The binder covered a patch of a pyridoxamine 5'-phosphate oxidase family protein where a helix ran into a short loop, beside the edge of a strand. Leucines lay among acidic side chains and exposed backbone groups, with further strands on one flank and a second helix on the other.

Target sequence: MKSHPAGATTASSAGSVPGRQMDELGADEALQLLGSAELGRIVFTRHALPAVRPVNHVLDAGDIIVRVQDGSTLAALLATRQGTGVVVAYEADDIDPGEHLGWSVVATGYATAVTDPDEIERYVRLLEPWAVGSASGAIRIRPDLITGFRLREGGP

The starting design, a 73-residue minibinder: EIVIFRSRGDRFNARIRSEDGDTIGLQYKRRGDENRLLVNPPDFSLLVLELPGKPTEEQLQRIVDAVAEALRQ

This is the structural model for those sequences.
């Protein structure tokens, strides 16, 4: 073996993590990973601009359920849609910043407000508030498209 | 086969492989005397279990194996 392969390995671009592999996730595995996390980021459009909000979630019957504060930008947007909903993206991850191992998942689909008072009570109870004293609602996101990747250690 | 992450004294998230090979997602949360475990079996349903205290890894494995077996049976 020539000694110069070391030169090729030292030419890794800035920002790359040597020895890491990125694998595409299947839809079911991506949804499983998203369900195992409780924190994600909902991405939506308001006044033609992207908005991103961190939120807690649970996965129930394949839907992503999110607790939001009353009066939030997203709650206000959904209040004007009479059940039609808005297209959003939802991202969750667990990537170790030191090891650069883990996963990231993005679901895309329609977000609608949960309106049944019994469902709201159940979901709000399951999704404990991080901010004390906030009135809360629930949003349902159906993941029409789900993709993701896993960062894993390279082979031997 | 237990991966625990976002761990604190009163909560953690986990993914655990059952003996049948299924990966089961879990969230544990304690609020006062209430100990709650949220479980997503492979069919993506949501099970909510009330526990007497913070579960050990052995207890989590048993729960996961029982849930996975019940869903397959």
């Amino acid at each position: 073996m020539k000694s110069h392969p070391a030169g090729a390995t030292t030419a890794s671009s800035a920002g790359s993590v040597p020895g890491r592999q990125m694998d595409e996730l299947g839809a079911d595995e991506a949804l499983q990973l998203l369900g195992s996390a409780e924190l994600g980021r909902i991405v939506f459009t308001r006044h033609a601009l992207p908005a991103v909000r961190p939120v807690n979630h649970v996965l129930d019957a394949g839907d992503i359920i999110v607790r939001v504060q009353d009066g939030s930008t997203l709650a206000a947007l959904l209040a004007t849609r009479q059940g039609t909903g808005v297209v959003v993206a939802y991202e969750a991850d667990d990537i170790d910043p030191g090891e650069h191992l883990g996963w990231s998942v993005v679901a895309t689909g329609y977000a609608t407000a949960v309106t049944d008072p019994d469902e709201i009570e159940r979901y709000v109870r399951l999704l404990e508030p991080w901010a004390v004293g906030s009135a809360s609602g629930a949003i349902r996101i159906r993941p029409d498209l789900i993709t993701g990747f896993r960062l894993r250690e390279g082979g031997p | 086969e237990i991966v625990i992450f976002r761990s604190r004294g009163d909560r953690f998230n986990a993914r655990i492989r059952s003996e049948d090979g299924d990966t089961i997602g879990l969230q544990y949360k304690r609020r006062g005397d209430e100990n709650r475990l949220l479980v997503n079996p492979p069919d993506f349903s949501l099970l909510v279990l009330e526990l007497p205290g913070k579960p050990t890894e052995e207890q989590l494995q048993r729960i996961v194996d029982a849930v996975a077996e019940a869903l397959r049976q």

All structures and binding effects described here were computed, and none was measured. Each mutant was built on the baseline, the best design up to that point, and compared with it.

Phe5→His, Arg31→Lys and Arg36→Glu were predicted to render the binder less potent. On its first strand, His5 hydrogen-bonded to target Asp94 but gave up the phenylalanine's packing on Ser36 and Ala37. Glu36 turned a like-charge encounter with target Arg125 into a salt bridge, yet binder Lys31 lost the bridge to Glu128, and binder Lys29 the one to Glu38. The losses apparently outweighed the gains.

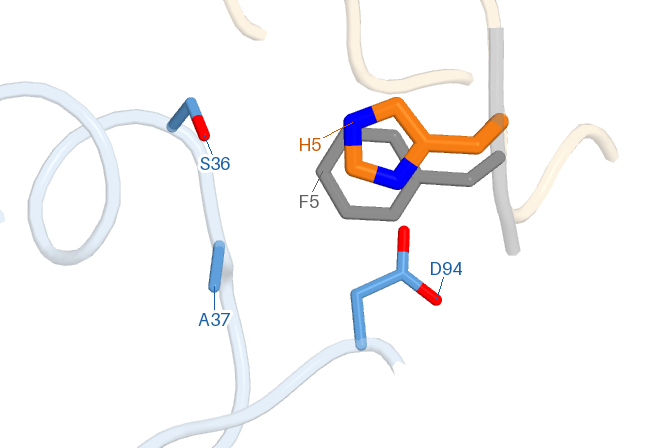
Phe5→His beside target Ser36, Ala37 and Asp94, with the old side chain gray, the new one orange and target residues blue. These views use one predicted model apiece and draw its polar contacts as dashes; a bond that most other predictions lack is treated as absent in the text.

Arg15→Asn, Lys29→Leu and Leu46→Ile probably made a far worse binder. No reliable pose emerged, so only the old contacts offered clues. Leucine could not reproduce the salt bridge from binder Lys29 to target Glu38, while the other mutations altered packing on target Leu33, Ser36 and Asp60.

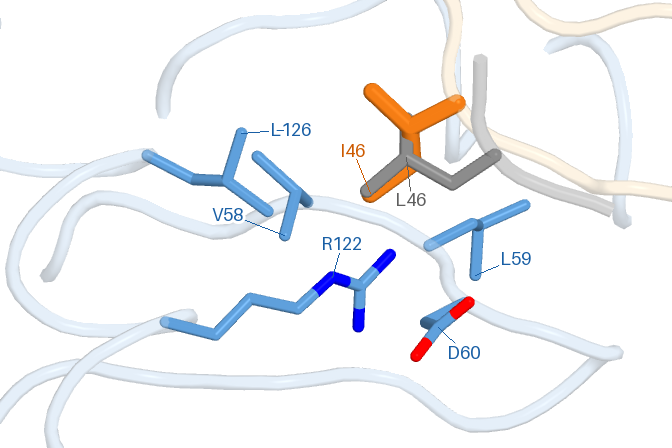
Leu46→Ile near target Val58, Leu59, Asp60, Arg122 and Leu126.

With Arg31→Glu, Phe44→Leu and Leu46→Pro, the modelled complex held far less tightly, and its geometry was uncertain. Binder Phe44, in a loop, had rested on target Asp28, Leu31, Gln32 and Leu59. A smaller side chain and a nearby proline may have unsettled that loop, while binder Glu31 put acid where arginine had paired with target Glu128.

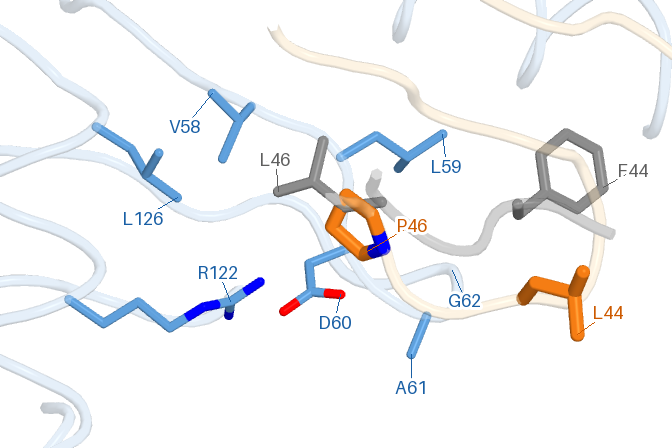
Phe44→Leu and Leu46→Pro laid onto the baseline pose, by target Val58, Leu59, Asp60, Ala61 and Gly62.

The Ile4→Tyr, Arg15→Val and Lys29→Arg mutant was expected to bind more strongly. On the first strand, where isoleucine had made no lasting contact, Tyr4 packed against target Leu33, Asp94 and Trp103 and hydrogen-bonded to Asp94, using both ring and hydroxyl. Val15, on the second strand, packed on target Gln32 and Leu33 and removed a positive charge near Arg150. Binder Arg29 kept a bond to the target's Leu126 backbone but not the Glu38 salt bridge. The credit could not be divided, and all three mutations entered the baseline.

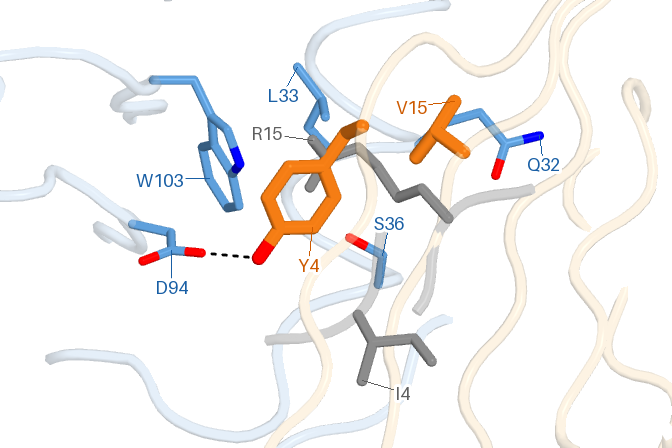
Arg15→Val and Ile4→Tyr with target Gln32, Leu33, Ser36, Asp94 and Trp103.

Arg11→Asp, Tyr28→Pro and Arg31→His lowered the predicted potency. Binder Arg11 had formed salt bridges with target Glu38 and Glu128, whereas aspartate, sharing their charge, made no lasting contact. Binder His31 only grazed the target, as arginine had in this baseline. Pro28 stayed clear of the interface but may have strained the binder's third strand.

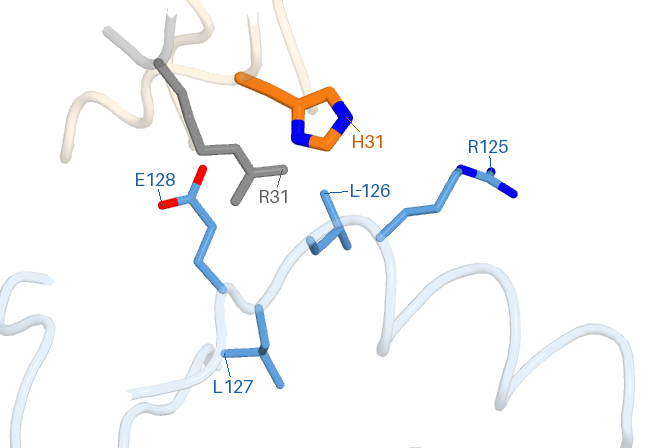
Arg31→His near target Arg125, Leu126, Leu127 and Glu128.

Arg6→Asn, Leu26→Gln and Gln27→His gave what was probably a much poorer binder, with no trustworthy pose. Binder Arg6 had paired with target Asp94, and Gln27 had leaned on Glu38. Binder Leu26 had scarcely met the target, so a polar replacement might instead have disturbed the binder's own fold.

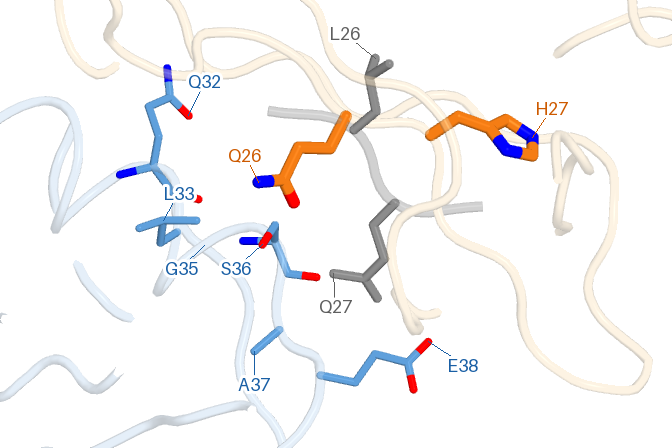
Leu26→Gln and Gln27→His laid onto the baseline pose, near target Gly35, Ser36, Ala37 and Glu38.

The complex carrying Val3→Leu, Ser7→Pro and Gln27→Arg was computed to hold more tightly. On the third strand, Arg27 kept the glutamine's packing on target Glu38 and added hydrogen bonds to the backbone of Gly35, Ala37 and His57. Arginine's long reach and hydrogen-bond donors plausibly suited those exposed carbonyls. Binder Leu3 gained a backbone bond to target Arg150, Pro7 made no lasting contact, and binder Arg29 now bridged to Glu128. This mutant became the baseline.

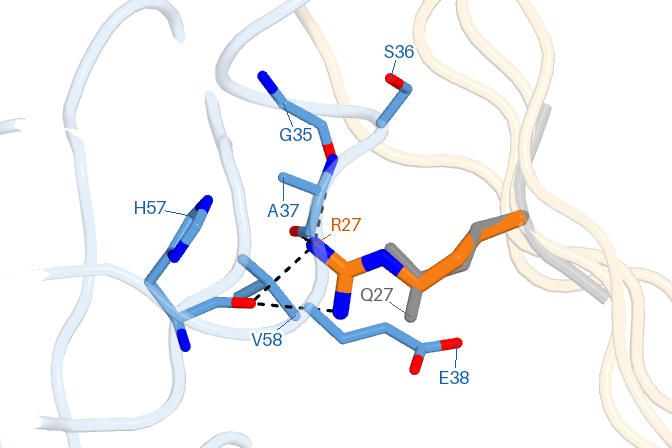
Gln27→Arg with target Gly35, Ala37, Glu38 and His57.

The Gly25→Ser, Arg27→His and Leu46→Phe mutant was expected to show far weaker binding. Binder Ser25 added packing on target Gly35 and Ser36, and Phe46 reached beyond Val58 and Asp60 to Arg122, Tyr123 and Leu126. But the shorter His27 kept only the contact with target Glu38. The extra packing seemingly could not replace the arginine's hydrogen bonds.

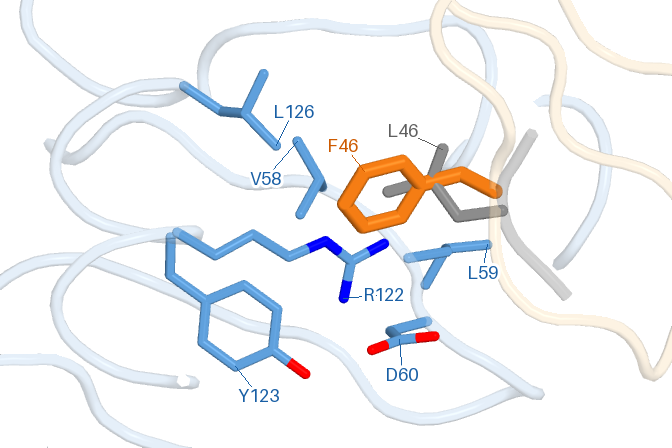
Leu46→Phe against target Val58, Asp60, Arg122, Tyr123 and Leu126.

Arg11→His, Gly25→Ser and Arg29→Tyr left the binder less potent in the prediction. Binder Ser25 kept its backbone bond to target Gln32 and added contacts with Gln32 and Ser36. However, His11 and Tyr29 gave up the salt bridges to target Glu38 and Glu128, respectively, suggesting that this acidic flank preferred positive partners.

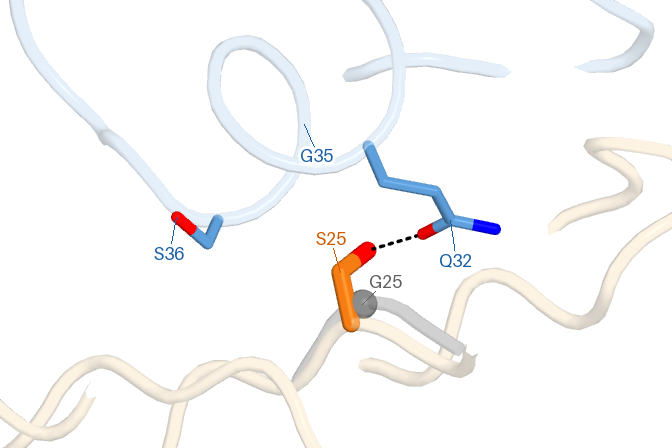
Gly25→Ser beside target Gln32, Gly35 and Ser36.

Asn13→Lys, Leu26→Gln and Asn40→Ile probably produced a far worse binder, and no dependable pose was found. Binder Asn40, on the fourth strand, had hydrogen-bonded to the backbone of target Leu59, which an isoleucine side chain cannot do. Lys13 added bulk where asparagine had touched target Ser36, and the recurring Leu26→Gln was equally open to suspicion.

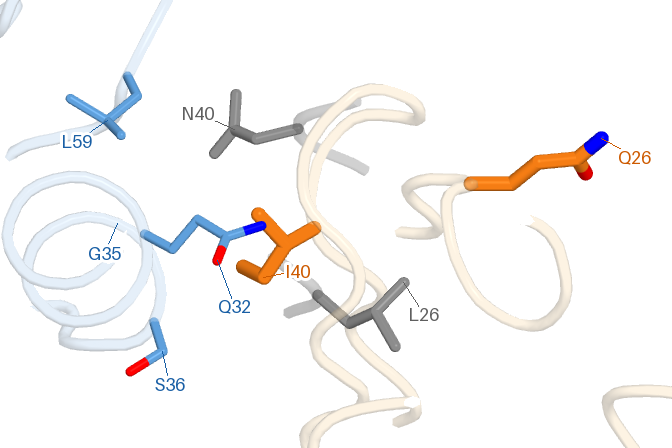
Asn40→Ile and Leu26→Gln near target Gln32, Gly35, Ser36 and Leu59.

With Asn13→Gly, Gly25→Ala and Lys54→Pro, the modelled complex held about as tightly as the baseline, which was retained. Binder Gly13 lost most of the contact with target Ser36, and Ala25 packed on Gln32 in place of a backbone bond. Position 54, in a binder loop, stayed away from the target. These small changes appeared to be harmless or to cancel.

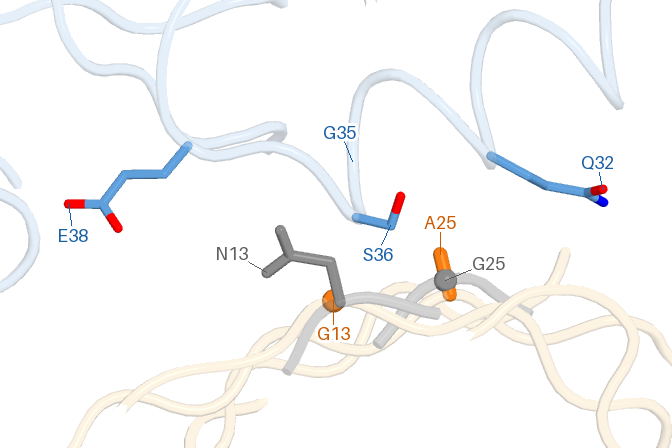
Gly25→Ala and Asn13→Gly by target Gln32, Gly35, Ser36 and Glu38.

The Tyr4→Arg, Asn40→Arg and Phe44→Gly mutant was predicted to bind far more weakly, and could not be placed with confidence. Binder Phe44 had supplied both broad packing and backbone bonds to target Ala61 and Gly62. Glycine removed the ring and probably loosened the loop, while the arginines replaced residues fitted against target Trp103 and Leu59.

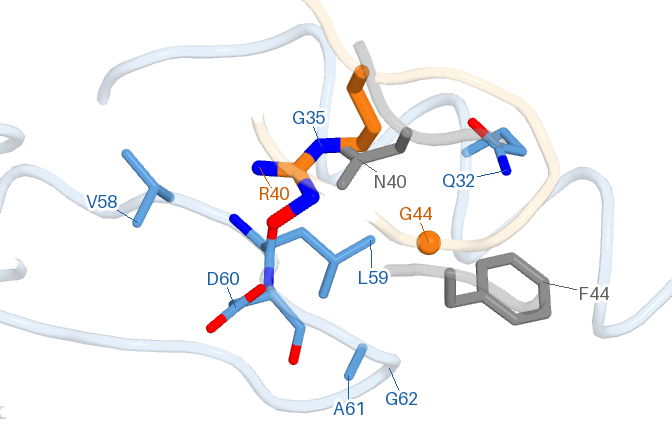
Phe44→Gly and Asn40→Arg near target Gln32, Leu59, Ala61 and Gly62.

Tyr4→Arg, Arg6→Lys and Val15→Leu reduced the computed potency. Binder Arg4 still touched target Trp103 and formed a salt bridge with Asp94, but no longer packed on Leu33. Lys6 kept its bridge to target Asp94 while losing its packing there, and Leu15 met the same residues as valine. Charge pairing seemed an incomplete substitute for close packing at this partly hydrophobic site.

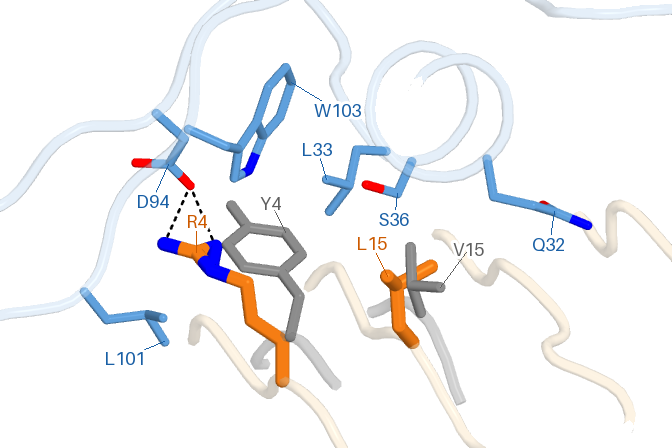
Tyr4→Arg and Val15→Leu with target Gln32, Leu33, Asp94 and Trp103.

Asn13→Gly, Leu26→Val and Pro42→Ser were probably neutral together, and were not carried forward. Binder Gly13 again only brushed target Ser36, while Val26 and Ser42 remained as peripheral as their predecessors. Salt bridges from binder Arg8, Arg29 and Arg31 disappeared as other contacts formed, hinting that some surface charge pairs were dispensable.

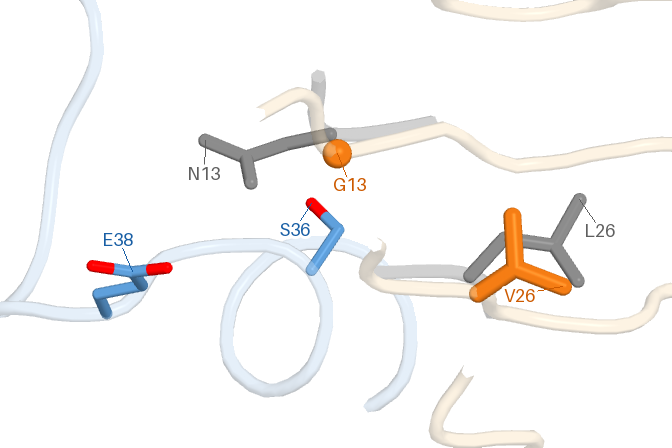
Asn13→Gly and Leu26→Val near target Ser36 and Glu38.

The complex with Thr23→Met, Gly25→Tyr and Arg27→Asn, all on the third strand, was predicted to hold less tightly. Binder positions 23 and 25 lost their backbone bonds to target Gln32, and Asn27 lost the arginine's hydrogen bonds. Tyr25 packed on target Gln32, Leu33 and Ser36, but the pose shifted and binder Tyr4 lost packing on Leu33 and Asp94. The new ring may have wedged the surfaces apart.

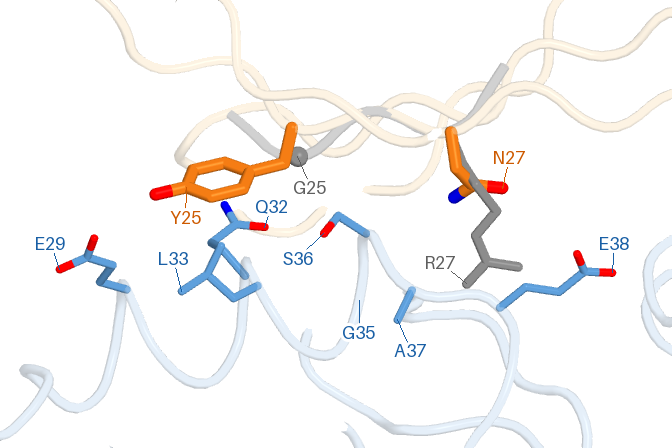
Arg27→Asn and Gly25→Tyr against target Gln32, Leu33, Gly35 and Ser36.

The Arg27→Gln, Asn40→Ser and Leu71→Ala mutant was expected to show weaker binding. Binder Gln27 bonded to the backbone of target Gly35 and Ser36 but missed Ala37 and His57. Ser40 bonded to target Gln32 and let go of Leu59, while Ala71, in the binder's helix, lay outside the interface. Both shortened polar side chains lost their hold on the target's strand edge, a likely cost.

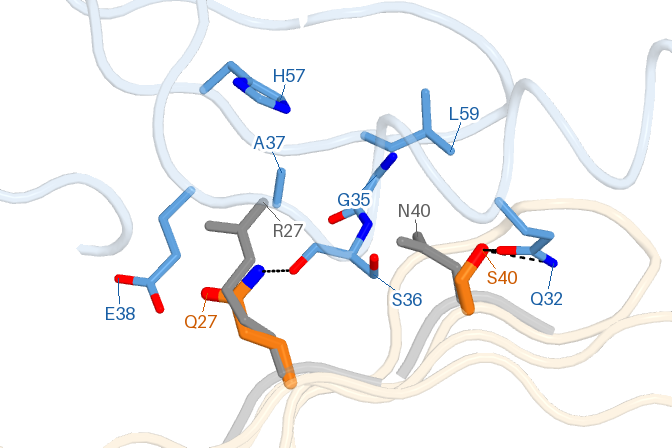
Arg27→Gln and Asn40→Ser with target Gln32, Gly35, Ala37, His57 and Leu59.

The best design overall carried Val3→Leu, Ile4→Tyr, Ser7→Pro, Arg15→Val, Gln27→Arg and Lys29→Arg. It had a confidently modelled interface and was predicted to bind far better than the starting design.

Its sequence: EILYFRPRGDRFNAVIRSEDGDTIGLRYRRRGDENRLLVNPPDFSLLVLELPGKPTEEQLQRIVDAVAEALRQ

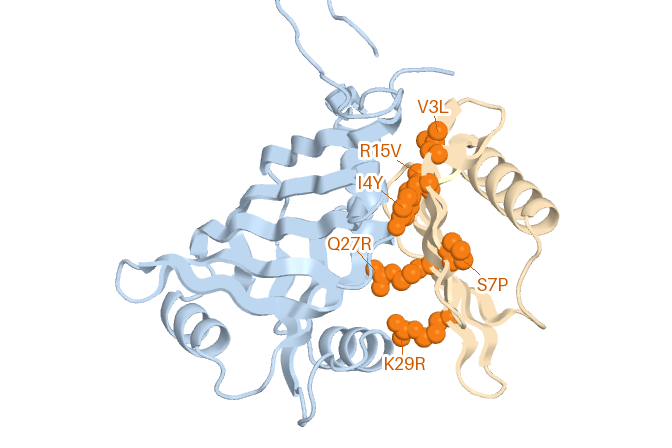
The whole final complex, with the target pale blue, the binder pale orange and side chains that differ from the start as orange spheres.

No mutation was tested alone, so preferences at single positions remained inferences. The predictions favored a binder with tyrosine at position 4 against target Leu33, Asp94 and Trp103, a compact hydrophobic residue at 15 against Leu33, and arginine at 27 to reach the backbone of Gly35, Ala37 and His57. They also favored keeping binder Asn40, Phe44 and Leu46 along the target's Val58 to Gly62 stretch, with positive side chains at binder positions 6, 11, 29 and 31 facing target Asp94, Glu38 and Glu128. Glycine or alanine suited binder position 25, and a hydrophobic residue suited 26. The changes to avoid were bulk at 25, glutamine at 26, shorter side chains at 27 or 44, and acids facing the target's acids.